# Editing a minibinder against enoyl-CoA hydratase

Target, a chordate enoyl-CoA hydratase: MPIPTIAALDAFALGGGLDWAMGHDATPAAEVEMMGVTETKLAIIPGGGGTQNLTRLVGVGKAKELAFTARMIDGKEAERIGLVNRSVPQNESGDAAYQAALDLAREIKPNGPIALRMAKTAINYGSEVDLSTALAIEQMCYAQVIPTEDRMEGLMAFMQKRKPEYTGN

Starting binder: MSTVLDRIRRAARRLFAEHGDTDDRGIIVINLRPDGEAIVHRDLRLLPDGTPRSVSLRYRLEDVARGILRPIETRVIP

In silico complex, binder last:
């Protein structure tokens, strides 16, 4: 998906649900929410990309430890090891992760839409290849920003010390 | 669980399209909630007339698992 996607975990993220959440660009979680990769307790493995996404987020050693033990961790530990972007204390409404996700969306929203799409593409594809190839991908993504009206608006707003107004063109 | 969430994603894409949400400039938030519900929220940057708006769809996960793809609540903010 070309636009930013955020998964907000106010409830249990197990098995396929955690695999699905890890496919998003950001995952705020409530501090008390338990999450895990529990498939080995059932004599199976995560089949929706979970072994690969987990490894990329937390590293090989932590990924193996979580998968082999099938243990549950809370949102605080998930943030500490890089499984989720941040953890937040739960609120009376039970939607603290949702509110954190909406706050993150508001922080992203004023930025250039084409630049966001190109940055996401460069990061996602660049992370799967060697550095020389990744830098070539970055240059190709940058080239798509160059002719945009938003690039000029960003420069003009910066020079004029005002907030830019991006249109996605 | 992943099948249920995939059903929600497909249903949300159809409903967002019905609200004229064909521009890929928005931000999507998906919230898993403790009461067995999910919210799919699309924060639109611009509408065709330049008016910002958002669409939020609330689903009961039990319903979606049974093949009922209607949200239990739709909120549109013009």
């Amino acid at each position: 998906m070309p636009i930013p996607t955020i998964a907000a975990l106010d409830a249990f993220a197990l098995g396929g649900g955690l695999d699905w959440a890890m496919g998003h660009d950001a995952t705020p979680a409530a501090e008390v929410e338990m999450m895990g990769v529990t498939e080995t307790k059932l004599a199976i493995i995560p089949g929706g990309g979970g072994t690969q996404n987990l490894t990329r987020l937390v590293g090989v050693g932590k990924a193996k430890e979580l998968a082999f033990t099938a243990r549950m961790i809370d949102g605080k530990e998930a943030e500490r090891i890089g499984l989720v972007n941040r953890s937040v204390p739960q609120n009376e409404s039970g939607d603290a992760a949702y509110q954190a996700a909406l706050d993150l969306a508001r922080e992203i929203k004023p930025n250039g839409p084409i630049a966001l799409r190109m940055a996401k593409t460069a990061i996602n594809y660049g992370s799967e290849v060697d550095l020389s190839t990744a830098l070539a991908i970055e240059q190709m993504c940058y080239a798509q920003v160059i002719p945009t009206e938003d690039r000029m608006e960003g420069l003009m707003a910066f020079m004029q010390k005002r907030k830019p107004e991006y249109t996605g063109n | 669980m992943s099948t249920v969430l995939d059903r929600i994603r497909r249903a949300a894409r159809r409903l967002f399209a019905e609200h004229g949400d064909t521009d890929d400039r928005g931000i999507i938030v998906i919230n898993l909630r403790p009461d067995g519900e999910a919210i799919v929220h699309r924060d639109l940057r611009l509408l065709p007339d330049g008016t910002p708006r958002s669409v939020s769809l609330r689903y009961r996960l039990e319903d979606v698992a049974r093949g009922i793809l209607r949200p239990i609540e739709t909120r549109v903010i013009p």

All structures and binding effects here are computed predictions, not experimental measurements.

## Step 1: Binder Asp43

The edit is phenylalanine in place of Asp43, a second-strand residue resting against target Lys109. For this edit, predicted binding is higher, and the design becomes the current lead.

Phe43 lies against Leu102, Ala105 and Arg106 of a target helix, and binder His41 gains a hydrogen bond to target Tyr98. The ring probably covers this largely nonpolar patch better than a small carboxylate can.

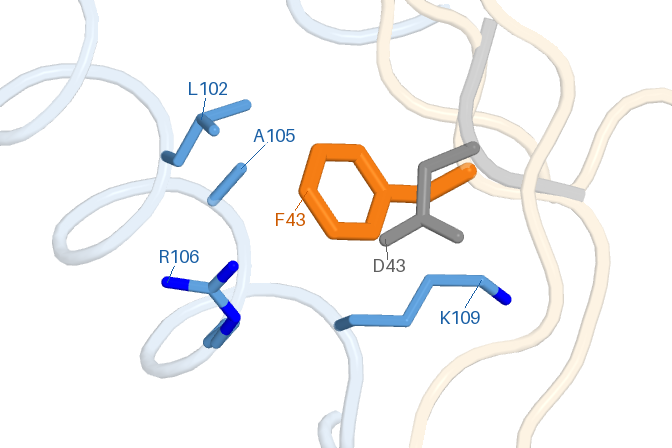
Phenylalanine (orange) in place of Asp43 (gray), with target Leu102, Ala105, Arg106 and Lys109 (blue). Dashes in these pictures mark polar contacts in a single prediction; the text counts only contacts that most of the models share.

## Step 2: Binder Leu46

Alanine goes in place of Leu46, a loop residue touching target Lys109 and Pro110. Bottom line: predicted binding is essentially unaffected, and the current lead stays.

Ala46 makes no lasting contact. Binder Leu44 loses its backbone hydrogen bond to target Lys109, while binder Met1 gains contact with target Gly16. The leucine seems dispensable.

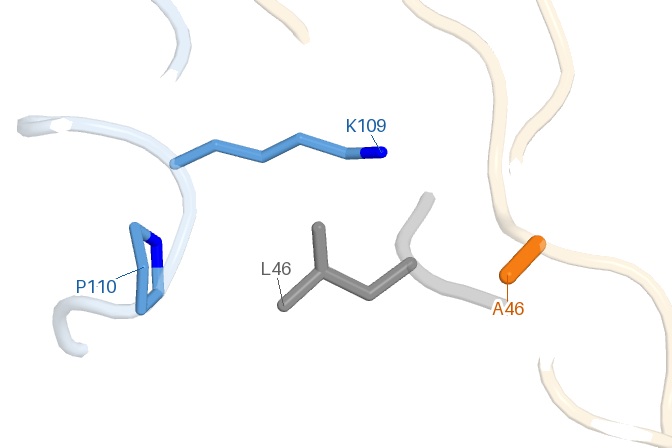
Alanine in place of Leu46, with target Lys109 and Pro110.

## Step 3: Binder Pro34, Arg45 and Leu46

Three loop edits come together: lysine in place of Pro34, glutamine in place of Arg45 and alanine in place of Leu46. On the target, Pro34 touches Asp10, Arg45 grazes Lys109, and Leu46 meets Lys109 and Pro110. Here's what the set does: it raises predicted affinity, and all three edits carry forward.

Lys34 contacts target Ala11 and forms a salt bridge with Glu33. Gln45 meets target Pro113 and hydrogen-bonds to the Thr167 backbone. The contacts lost in step 2 disappear again. Since Ala46 alone is neutral, the gain likely comes from Lys34, Gln45 or both.

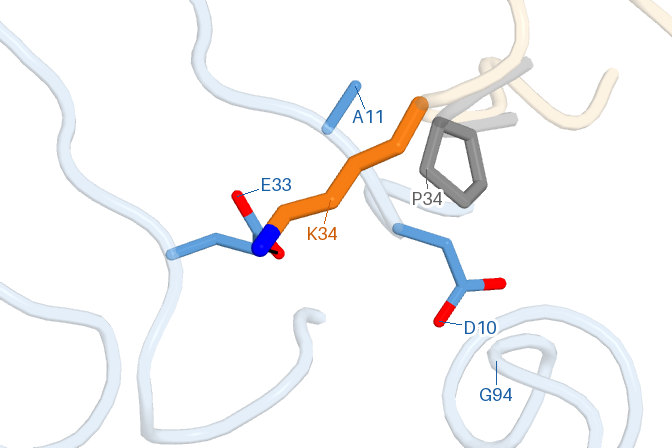
Lysine in place of Pro34, with target Asp10, Ala11 and Glu33.

## Step 4: Binder Asp24

Glutamate goes in place of Asp24, a loop residue brushing target Pro2, Ile3 and Arg117. For this edit, modelled binding is about steady, so the current lead keeps aspartate.

Glu24 makes a salt bridge and a backbone hydrogen bond with target Arg117. These contacts do not explain the flat result.

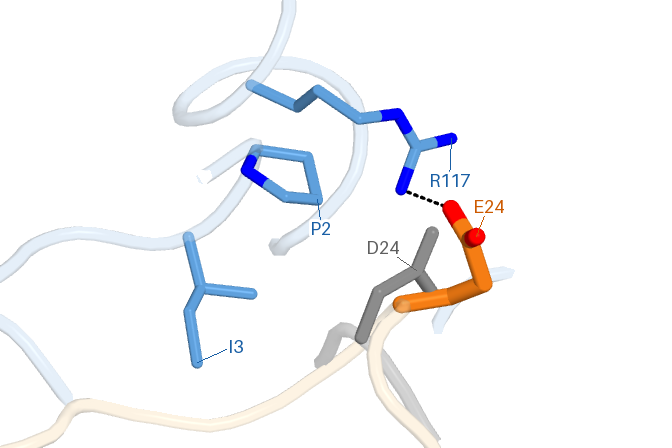
Glutamate in place of Asp24, with target Pro2, Ile3 and Arg117.

## Step 5: Binder Leu32

The edit is glutamate in place of Leu32. This first-strand residue touches target Leu9 and shares backbone hydrogen bonds with Ala8, Asp10 and Ala11. Bottom line: much poorer predicted binding, and the edit is dropped.

No reliable bound structure emerges. A charge is probably costly to bury in this nonpolar spot.

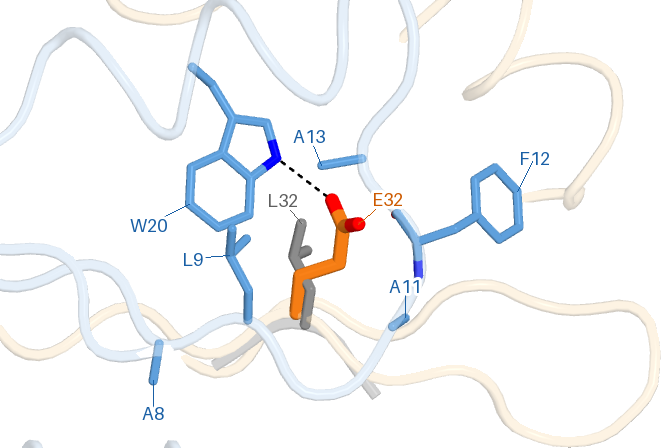
Glutamate in place of Leu32, with target Ala8, Leu9, Ala11 and Trp20.

## Step 6: Binder Asp24, Arg33 and Gln45

This step puts proline in place of Asp24, leucine in place of Arg33 and arginine in place of Gln45. Asp24 and first-strand Arg33 only skim the target, whereas Gln45 engages target Pro113 and Thr167. Together, the edits sharply lower predicted affinity, and none is kept.

All three new residues make only glancing contact, and the hydrogen bond to target Thr167 from position 45 disappears. That loss may matter, as may a stiffer loop or the removal of positive charge near target Asp10 and Asp95.

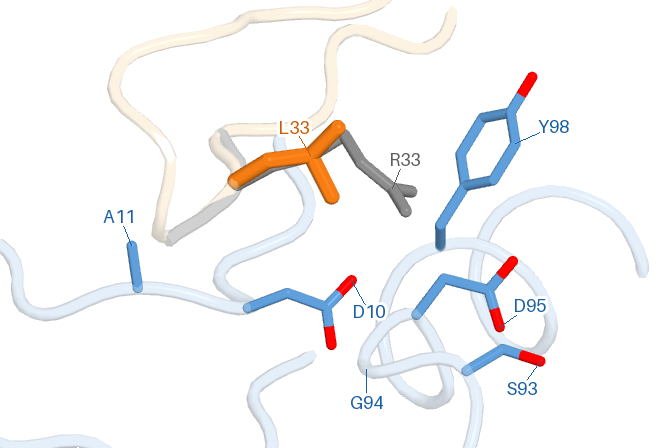
Leucine in place of Arg33, with target Asp10, Ala11, Gly94 and Asp95.

## Step 7: Binder Asp24, Ile30 and Phe43

The edits are valine in place of Asp24, leucine in place of Ile30 and methionine in place of Phe43. Asp24 is peripheral, while Phe43 covers the target helix from Leu102 to Lys109. First-strand Ile30 pairs its backbone with target Ile6 and Ala8 and touches Trp20. For this set, predicted binding is far lower, and the current lead stands.

The binder cannot be placed with confidence. Altered packing at position 30 or 43 is a plausible cause, but no edit is isolated.

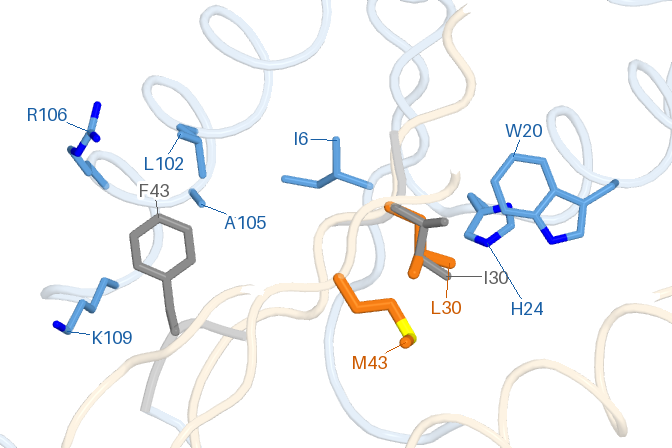
Leucine in place of Ile30 and methionine in place of Phe43, with target Ile6, Trp20, Leu102 and Ala105.

## Step 8: Binder Leu5, Gly26 and Leu32

Methionine goes in place of Leu5, glutamine in place of Gly26 and glutamate in place of Leu32. Helical Leu5 touches target Trp20, loop residue Gly26 grazes target Ile3 and Pro4, and Leu32 meets target Leu9. Bottom line: far poorer computed binding, so the set is discarded.

The bound arrangement is uncertain. Glu32 alone causes a large drop in step 5, so it could mask whatever the other edits do.

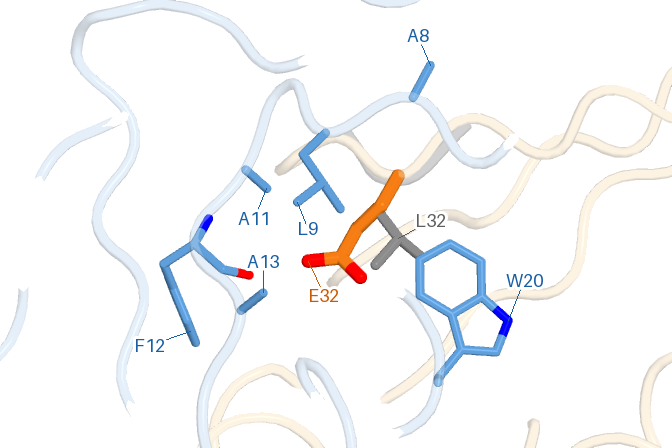
Glutamate in place of Leu32, with target Leu9, Phe12, Ala13 and Trp20.

## Step 9: Binder Met1, Asp24 and Asn31

This step puts leucine in place of Met1, glutamate in place of the lightly engaged Asp24 and aspartate in place of Asn31. Binder Met1 touches target Gly17. First-strand Asn31 rests on target Tyr98 and hydrogen-bonds to Asp10 and the Ala8 backbone. The combination greatly lowers expected affinity and is set aside.

There is no trustworthy complex to inspect. Asp31 is a suspect, since it trades a hydrogen-bond donor for negative charge beside target Asp10, but it is not tested alone.

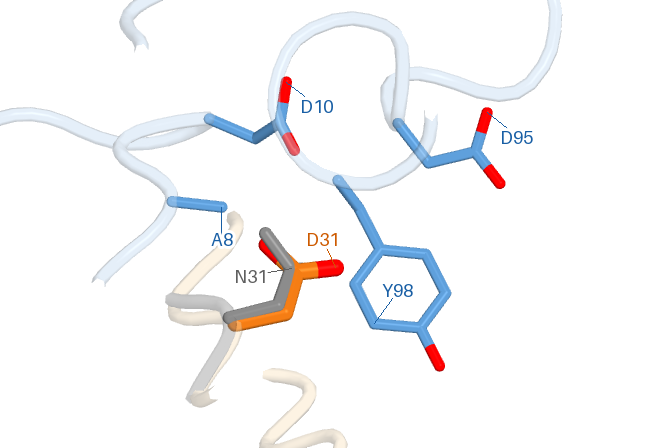
Aspartate in place of Asn31, with target Ala8, Asp10 and Tyr98.

## Step 10: Binder Ile30

Valine goes in place of Ile30, which reaches from the paired strand to target Trp20. For this edit, predicted binding is much lower, and isoleucine stays.

No dependable binding mode appears. Valine suits strands but is one carbon smaller, suggesting that the site needs isoleucine's full reach.

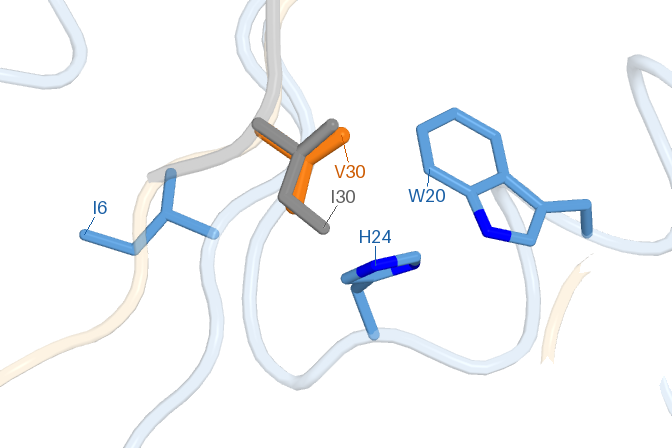
Valine in place of Ile30, with target Ile6, Trp20 and His24.

## Step 11: Binder Ile27

The edit is tryptophan in place of Ile27, a first-strand residue nestled among target Pro4, Ala105, Ile108 and Lys109. Bottom line: much poorer modelled binding, leaving the current lead unchanged.

The binder's position becomes uncertain. The indole is probably too bulky for this recess.

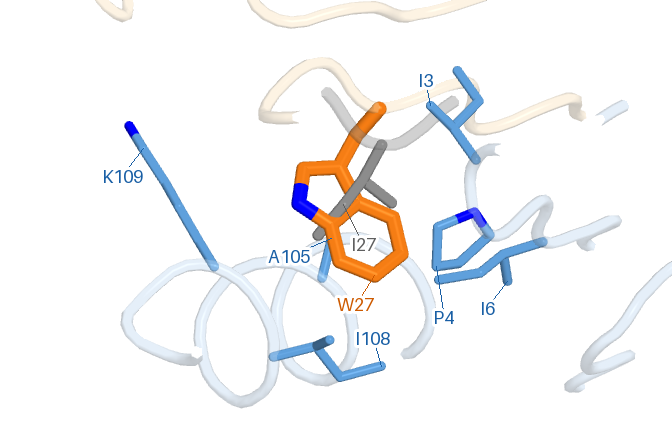
Tryptophan in place of Ile27, with target Pro4, Ala105, Ile108 and Lys109.

## Step 12: Binder Leu5

Valine goes in place of Leu5, the helix residue against target Trp20. Here's what it does: it lowers predicted affinity, so leucine is retained.

Val5 still touches Trp20, but binder Leu32 loses contact with target Leu9, and binder Phe43 with target Lys109. A shorter side chain, less suited to a helix, may shift how the binder sits.

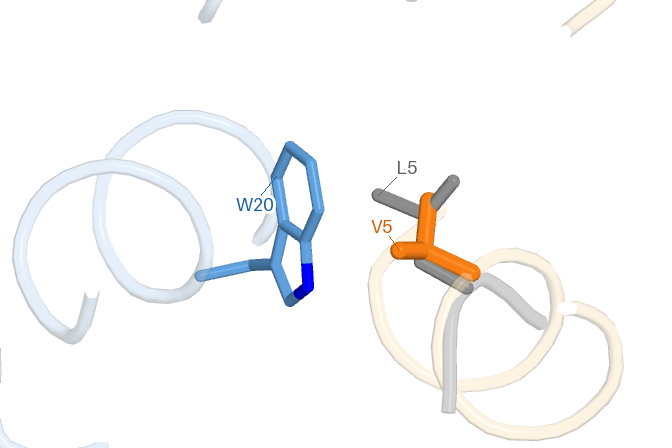
Valine in place of Leu5, with target Trp20.

## Step 13: Binder Leu32

The edit is valine in place of Leu32, the strand residue against target Leu9. For this edit, computed binding is far lower, and it is not kept.

New contacts cannot be assigned reliably. Being nonpolar is apparently insufficient here, and valine may be too short.

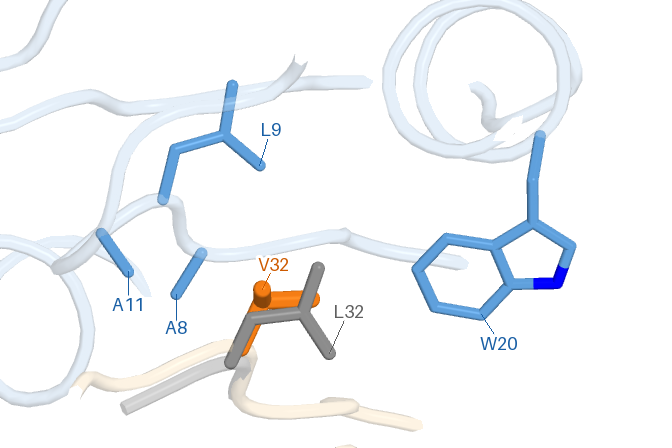
Valine in place of Leu32, with target Ala8, Leu9, Ala11 and Trp20.

## Step 14: Binder Leu32

Phenylalanine goes in place of Leu32, again beside target Leu9. Bottom line: far poorer predicted binding, and leucine remains.

No convincing complex results. With charged, smaller and larger replacements all faring badly, the site seems to need leucine's shape as well as its hydrophobicity.

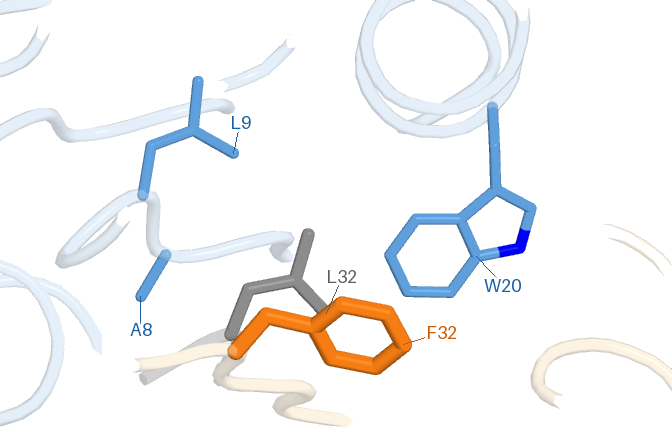
Phenylalanine in place of Leu32, with target Ala8, Leu9 and Trp20.

## Step 15: Binder Lys34

The edit is tyrosine in place of Lys34, the loop residue touching target Ala11 and pairing with Glu33. It steeply lowers predicted affinity and is dropped.

The binder has no reliable placement. Tyrosine cannot form the salt bridge, but neither can the original proline, so the ring's bulk may also count against it.

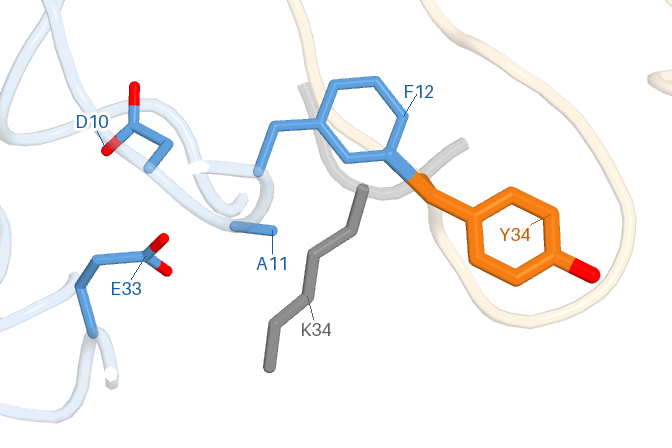
Tyrosine in place of Lys34, with target Asp10, Ala11, Phe12 and Glu33.

## Step 16: Binder Leu44

Phenylalanine goes in place of Leu44, a second-strand residue that just brushes target Lys109. For this edit, predicted binding is higher, and it joins the current lead.

Phe44 makes a backbone hydrogen bond to target Lys109. Binder Gln45 gains hydrogen bonds to the backbone of target Lys109 and Asn111, and binder Ile28 meets target Thr5. The ring probably acts indirectly, by settling the neighboring backbone.

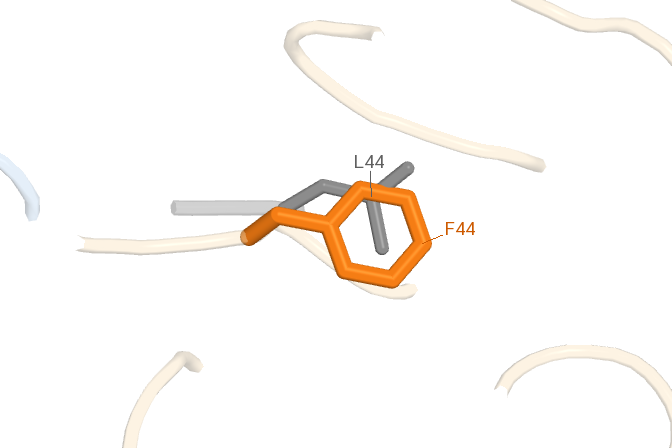
Phenylalanine in place of Leu44.

## The resulting design and what the target favors

The best design comes from step 16. It carries Lys34, Phe43, Phe44, Gln45 and Ala46, has a confidently modelled interface, and is predicted to bind far better than the start.

Final binder: MSTVLDRIRRAARRLFAEHGDTDDRGIIVINLRKDGEAIVHRFFQALPDGTPRSVSLRYRLEDVARGILRPIETRVIP

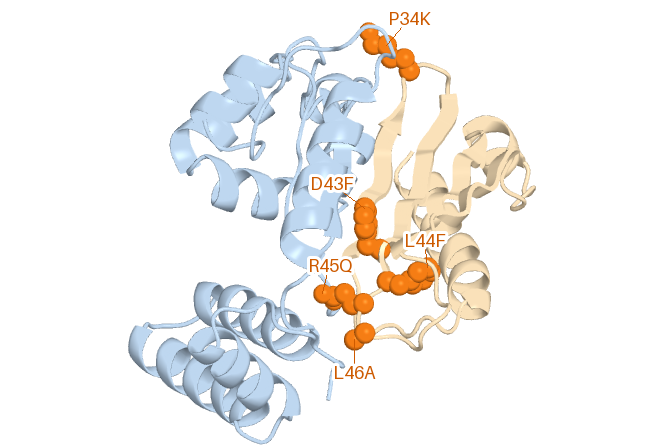
The final complex, with the target pale blue, the binder pale orange and changed side chains as orange spheres.

The predictions favor a binder strand, residues 27 to 32, that pairs with the target backbone between Pro4 and Ala11. It needs closely fitting aliphatic side chains: Ile27 by target Ala105 and Ile108, Ile30 on target Trp20, and Leu32 on target Leu9. Binder Leu5 adds to the Trp20 contact, and a neutral amide at binder position 31 probably suits target Asp10.

Around that strand, they favor phenylalanine at binder position 43 to cover the target helix, and at 44, apparently as support. Lys34, facing target Glu33, and Gln45, bonding to the target backbone, are favored as part of a set. Binder position 46 tolerates alanine, and 24 accepts either acidic residue.

They weigh against shortening binder residues 5, 30 or 32, placing aromatic bulk at 27, 32 or 34, and putting negative charge at 32.